A minibinder for a cyanobacterial PIN domain nuclease

A phenylalanine stood out at this site, its aromatic ring set near the end of a helix, with leucines, glutamines and charged residues for neighbors. It belonged to our target, a PIN domain nuclease from a toxin-antitoxin system of Cyanophyceae.

The target sequence was: MGISYLIDTHILLWWLFDDPKLHTDCRDIIRNPDHRILVSSASAWEIATKFRMGKLPEAKQLVEQYSQILHQAKFIELAITTAHALRAGGLPIAAILLIA

The starting binder, 90 residues long, was: NNTRTETYPSTYDDDDILVTEQIEVEVDEDDEDAEAVAHLKALRINAKVQKAIAKVKKKNKKASKKDLKKLIKKEIKRVLKKAKKKRKNQ

Predicted starting complex, target first:
Amino acid sequence: MGISYLIDTHILLWWLFDDPKLHTDCRDIIRNPDHRILVSSASAWEIATKFRMGKLPEAKQLVEQYSQILHQAKFIELAITTAHALRAGGLPIAAILLIA
Amino acid sequence: NNTRTETYPSTYDDDDILVTEQIEVEVDEDDEDAEAVAHLKALRINAKVQKAIAKVKKKNKKASKKDLKKLIKKEIKRVLKKAKKKRKNQ
């Protein structure tokens, strides 16, 4: 049974940009092919906002090709949609945020 | 000898300044993930390029657009040359 990890924006950026701030233990977790690495849609907003403010110029390509890059990294995007929140018997927001 | 070179543009387009240079990456043709590896390598190089350009802009806020374009083009080439040296030393 594989383990699922939700990574925050800093860990996502450090992995993608090969930043030494990412500790070896975290790097080993993300590298393990048996692990499912989940990324919240909130990270896309945070990255795009910082890029537009000029605080994250290195993210230009990432902002332009976000979903493609995450897919190539084998990361799973978590999205919380209004449709899920409004459907009778739909997923509650808390259930979508529960991580392995 | 079973490698191929993939080419990716590194473009700066802001404030009527347009500069494009090419990122070259080598990937193992026998690697089933070769395309993803090439894109990750290009992303990492382009991230360094964009960060270096931001520093050039910050240090040269009063430069003319012509002078700034020249400085940016030079800096992009410097970063790409450094990345090429690292690749050959692997």

Every structure and binding effect described here was computed, and none was measured. The binder began with its first helix laid across the target's Phe17, reaching toward Gln72 at one end and Pro57 at the other. Each variant was made from the best design so far, which I'll call the parent.

We began with D33Q/A47K. Asp33, in a binder loop, had formed a salt bridge with the target's Lys74, and Ala47, on the helix, had rested against the target's Phe17 and Glu58. In predicted binding, the advantage went to the parent. The variant could not be placed reliably on the target. A lost charge pair or crowding by the long lysine could each have been responsible.

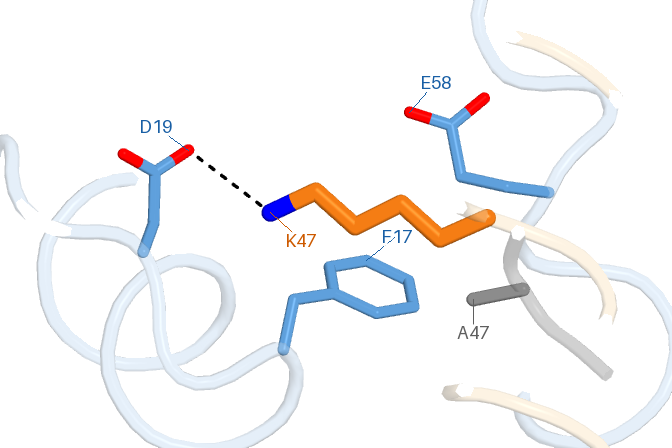
A47K beside the target's Phe17, Asp19 and Glu58, with the old side chain in gray, the new one in orange and target residues in blue. In every panel, a dashed line is a polar contact in that particular model; the discussion ignores those that don't recur across predictions.

Next came R44Y. From the binder helix, Arg44 had hydrogen bonded to the target backbone at Trp15 and Leu16 and touched Phe17 and Asp18. Following this substitution, the target was predicted to be bound worse than by the parent. No dependable arrangement emerged, perhaps because tyrosine could not reproduce arginine's spread of hydrogen bond donors.

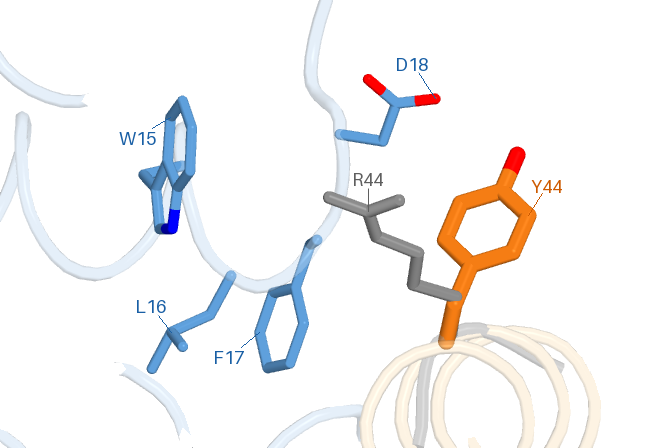
R44Y, laid onto the parent's pose, near the target's Trp15, Leu16, Phe17 and Asp18.

H39T replaced a helix histidine that had leaned on the target's Gln72 and hydrogen bonded to it. Introducing threonine raised predicted binding greatly, and this variant became the parent. Thr39 still touched Gln72, but without the hydrogen bond. Histidine may have fitted awkwardly, though the contacts alone did not explain so large a gain.

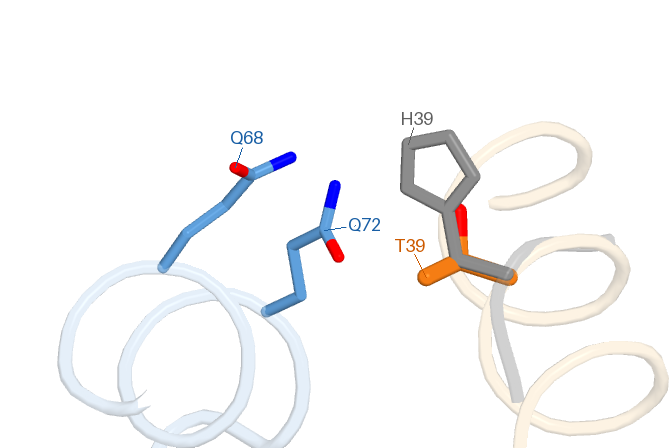
H39T with the target's Gln68 and Gln72.

R44I exchanged the binder's arginine, still bonded to the target backbone at Trp15 and Leu16, for a branched hydrocarbon. With it in place, the target was engaged far worse in the prediction than by the parent. The model found no convincing placement. An isoleucine side chain offered neither hydrogen bonds nor a positive charge beside the target's Asp18, and either loss could have mattered.

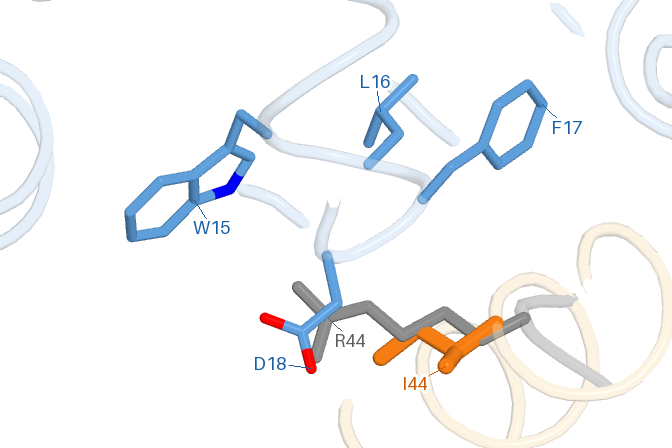
R44I with the target's Trp15, Leu16, Phe17 and Asp18.

L43I/A54M changed two helix positions. Leu43 had nestled among the target's Phe17, Gln61 and Ile69, while Ala54 had met its Pro57. Predicted affinity was severely compromised, and the parent stayed. Ile43 kept Phe17 and Ile69 but lost Gln61, and Met54 still touched Pro57. Branching nearer the backbone may have spoiled the fit at 43, although methionine's bulk could also have contributed.

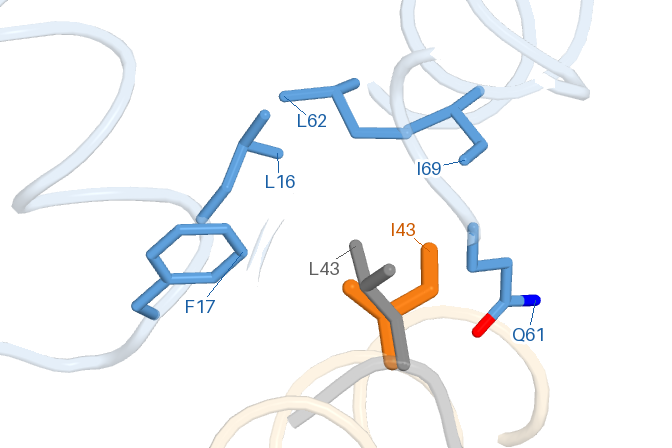
L43I among the target's Leu16, Phe17, Gln61, Leu62 and Ile69.

L43F/Q50Y changed that same leucine along with the binder's Gln50, which had lain against the target's Lys60. The computation flagged a possible affinity gain, and both substitutions were carried forward. Phe43 kept leucine's partners and added the target's Leu16 and Leu62, while the binder's Leu40 largely let go of Leu16. Tyr50 stayed against Lys60. Fuller coverage of the hydrophobic patch was a plausible reason, but neither substitution could be credited alone.

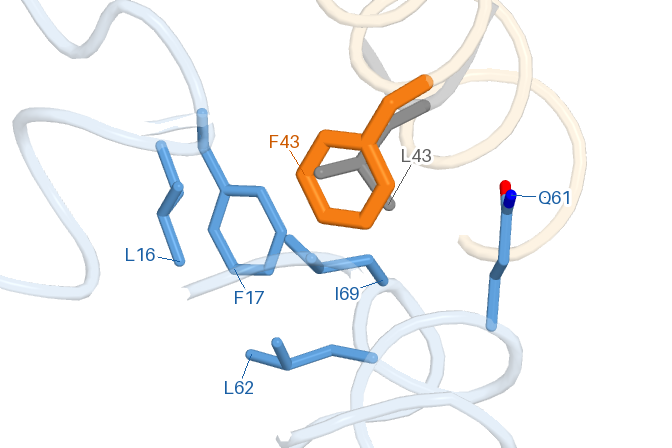
L43F among the target's Leu16, Phe17, Gln61, Leu62 and Ile69.

D13E took us to the binder's first strand, where Asp13 had made no lasting contact with the target. Against the parent, predicted binding was roughly a tie, and the substitution was not kept. Glu13 only grazed the target's Lys60. The same charge on a slightly longer arm apparently mattered little out there.

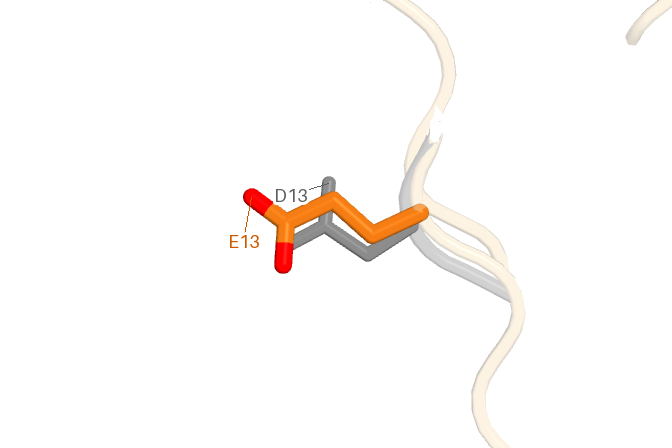
D13E, with no target residue close enough to be drawn.

Back on the helix, A47N replaced the alanine lying against the target's Phe17 and Glu58. Following this change, the target was expected to be bound far worse than by the parent. Asn47 kept Phe17 and gained a hydrogen bond to the target backbone at Leu16, but it lost Glu58, and the binder's Arg44 lost touch with Phe17. The new bond probably could not repay the cost of fitting a larger, polar group into that space.

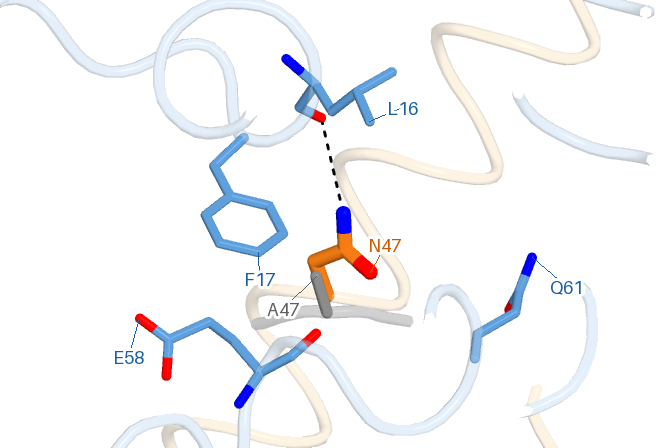
A47N with the target's Leu16, Phe17, Glu58 and Gln61.

Then came L40M/N46Y. The binder's Leu40 had been just brushing the target's Leu16, and Asn46 had hydrogen bonded to the target's Gln61. Introducing the pair lowered modelled binding sharply, so neither was kept. Met40 reached the target's Gln72 and Ala73, and Tyr46 touched Gln61 without the hydrogen bond. Losing that bond may have hurt, but its effect could not be separated from the methionine's.

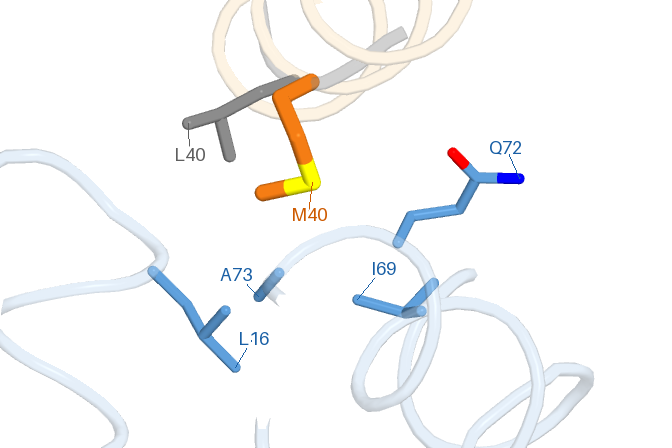
L40M with the target's Leu16, Ile69, Gln72 and Ala73.

T39F replaced the binder's threonine, by then only in glancing contact with the target's Gln72. With phenylalanine in place, the target was predicted to be engaged better than by the parent, and this became the new parent. The ring spread across the target's Gln68, Ile69 and Gln72, and the binder's Leu40 picked up Ala73 on that same target helix. A broad, nonpolar face seemed to cover surface that threonine could not reach.

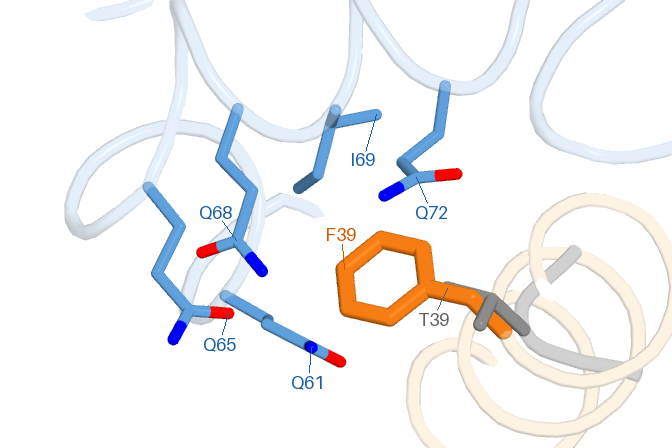
T39F with the target's Gln61, Gln65, Gln68, Ile69 and Gln72.

F43N put a small amide where the binder's ring had contacted the target's Leu16, Phe17, Gln61, Leu62 and Ile69. Computed affinity was badly compromised, and Phe43 stayed. The variant had no trustworthy position on the target. Because this substitution came alone, it argued more directly that this mostly greasy patch favored a substantial hydrophobic partner.

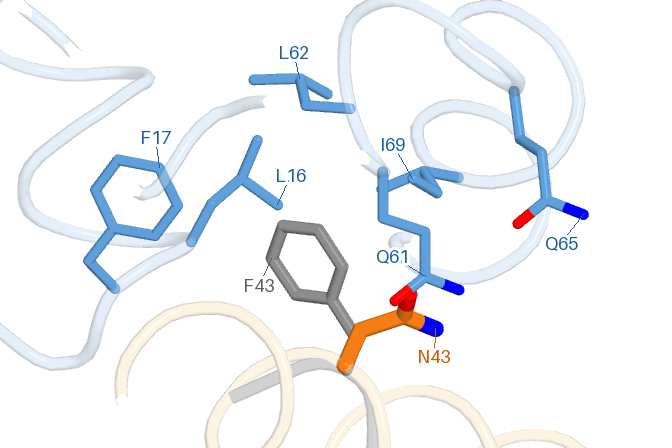
F43N, laid onto the parent's pose, near target residues including Leu16, Phe17, Leu62 and Ile69.

In R44F/Y50F, the binder's arginine had been bonded to the target backbone at Trp15 and Leu16 and touching Asp18, while its tyrosine had rested on the target's Lys60. The prediction flagged a possible large loss of affinity, and the parent stood. The binding geometry was left uncertain. The earlier single substitutions made loss of the arginine the likelier cause, without excluding a role for tyrosine's hydroxyl.

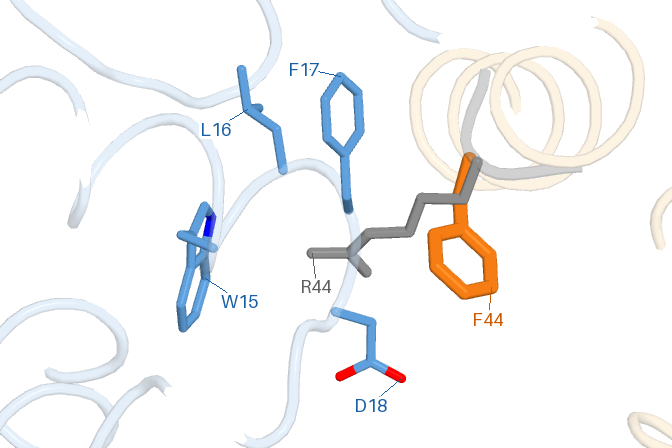
R44F with the target's Trp15, Leu16, Phe17 and Asp18.

R44W/K51Y changed that arginine together with the binder's Lys51, which had lain alongside the target's Glu58. The predicted advantage in binding went to the parent by a wide margin. Again the complex could not be modelled with confidence. Each substitution removed a positive charge near a target acid and added a bulky ring, so either could have done harm.

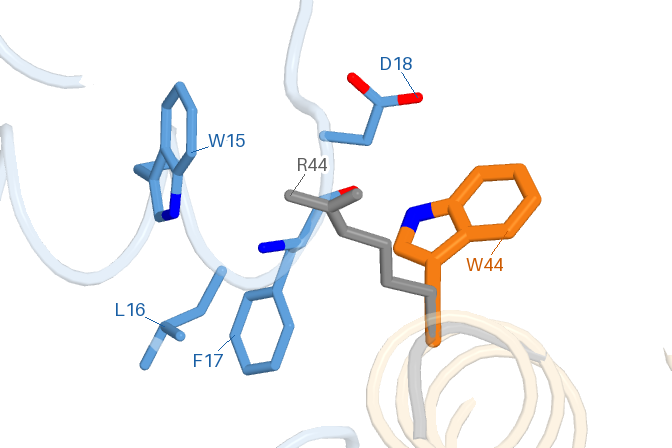
R44W, laid onto the parent's pose, near the target's Trp15, Leu16, Phe17 and Asp18.

A47Y placed a ring where the binder's methyl group had met the target's Phe17 and Glu58. Following it, the target was predicted to be bound far more weakly than by the parent. Tyr47 kept both partners, but Glu58 now touched the binder's Tyr50 and no longer its Lys51. Taken with the asparagine result, that shuffle suggested there was little room here for more than alanine.

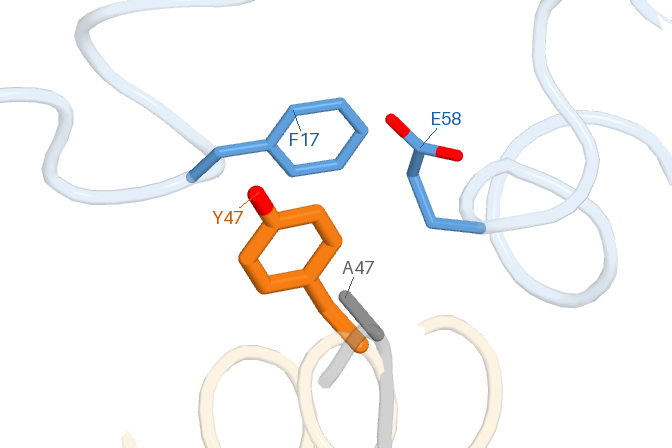
A47Y with the target's Phe17 and Glu58.

D33R/L40N altered the loop aspartate paired with the target's Lys74 and the helix leucine now resting on the target's Gln72 and Ala73. Introducing them lowered predicted binding steeply, and both were dropped. Neither new side chain held a steady contact with the target. Arginine may have been repelled by Lys74, and asparagine lacked leucine's nonpolar surface, but their shares of the loss were unknown.

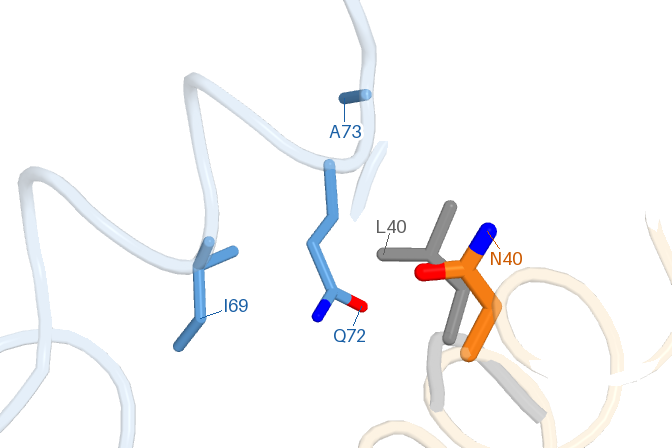
L40N with the target's Ile69, Gln72 and Ala73.

In E29A/A36S, the binder's loop residue Glu29 had no persistent target contact, and Ala36 on the helix had only skimmed the target's Gln72. With both substitutions in place, the modelled binder engaged the target better than the parent did, and it took over as parent. Ser36 hydrogen bonded to Gln72, while Ala29 remained out of steady contact. A bond gained for little added bulk was an appealing explanation, though removing the charge at 29 might also have helped.

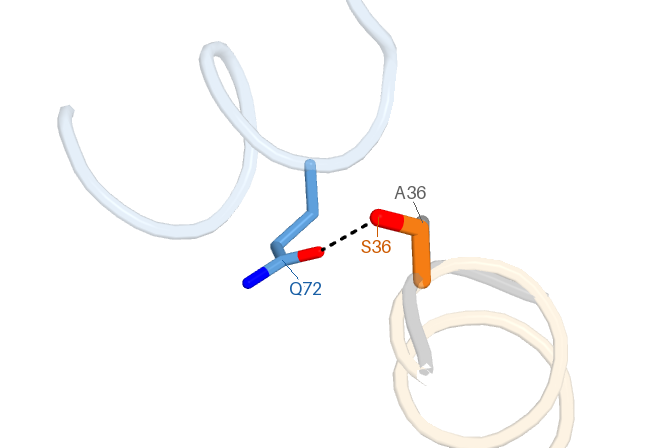
A36S with the target's Gln72.

F39Y added a hydroxyl to the binder ring lying over the target's Gln68, Ile69 and Gln72. Predicted affinity was essentially unaltered, and the parent kept its phenylalanine. Tyr39 preserved those contacts and added a hydrogen bond to the target's Gln65. That bond may simply have replaced ones that both groups could make with water.

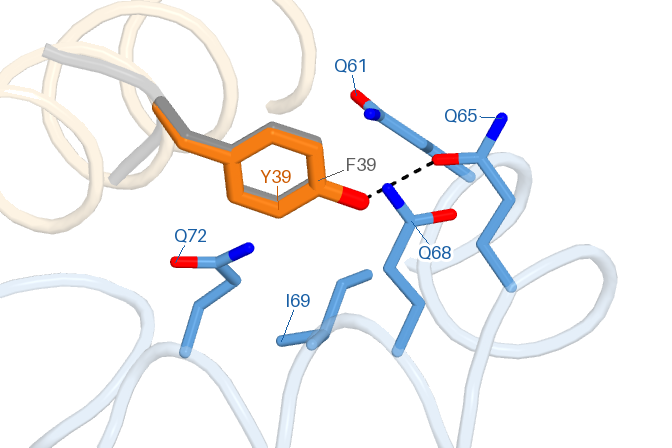
F39Y with the target's Gln61, Gln65, Gln68, Ile69 and Gln72.

R44M/N46L replaced the binder's Arg44, bonded to the target backbone at Trp15 and Leu16, and Asn46, bonded to the target's Gln61. The computation flagged a possible affinity loss, a large one, and the parent remained. No reliable binding mode was found. The replacements roughly preserved side chain shape, which hinted that the polar groups mattered at one or both positions.

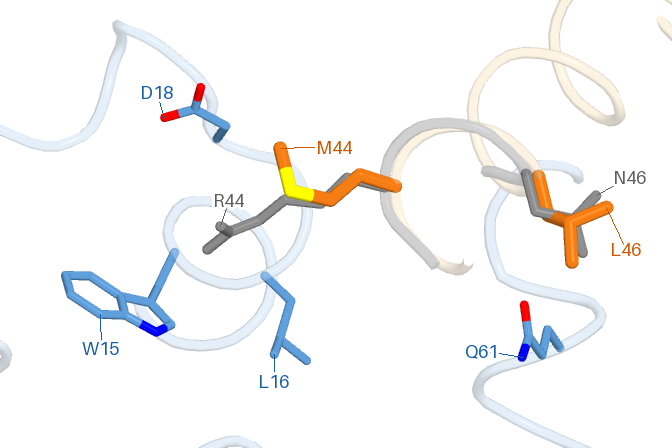
R44M/N46L with the target's Trp15, Leu16, Asp18 and Gln61.

The best design overall therefore carried E29A/A36S/H39F/L43F/Q50Y, with position 39 having passed through threonine. It was predicted to bind far better than the starting design, and its interface was modelled with confidence.

Its sequence was: NNTRTETYPSTYDDDDILVTEQIEVEVDADDEDAESVAFLKAFRINAKVYKAIAKVKKKNKKASKKDLKKLIKKEIKRVLKKAKKKRKNQ

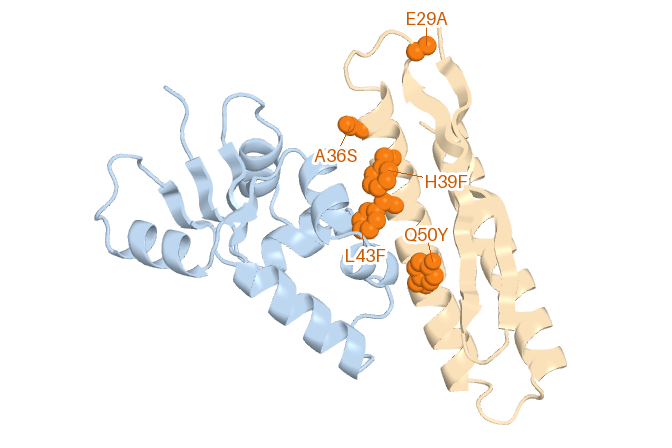
The whole final complex, with the target in pale blue, the binder in pale orange and side chains that differ from the start as orange spheres.

So what did this target want from a binder? The predictions favored a helix with phenylalanine at 43, over the patch around the target's Phe17 and Ile69, and phenylalanine or tyrosine at 39, along its Gln68, Ile69 and Gln72. They favored arginine at 44, hydrogen bonding to the target backbone at Trp15 and Leu16, and a small alanine at 47 against Phe17.

Around that core, the evidence came from paired substitutions and was less certain. It supported the binder's Asp33 opposite the target's Lys74, Ser36 and Asn46 as hydrogen bond partners for the target's Gln72 and Gln61, Leu40 against its Ala73, and Tyr50 along its Lys60. The things to avoid, by these predictions, were aromatic or purely nonpolar replacements at 44, a small polar residue at 43, and added bulk at 47, even when that bulk brought a new hydrogen bond.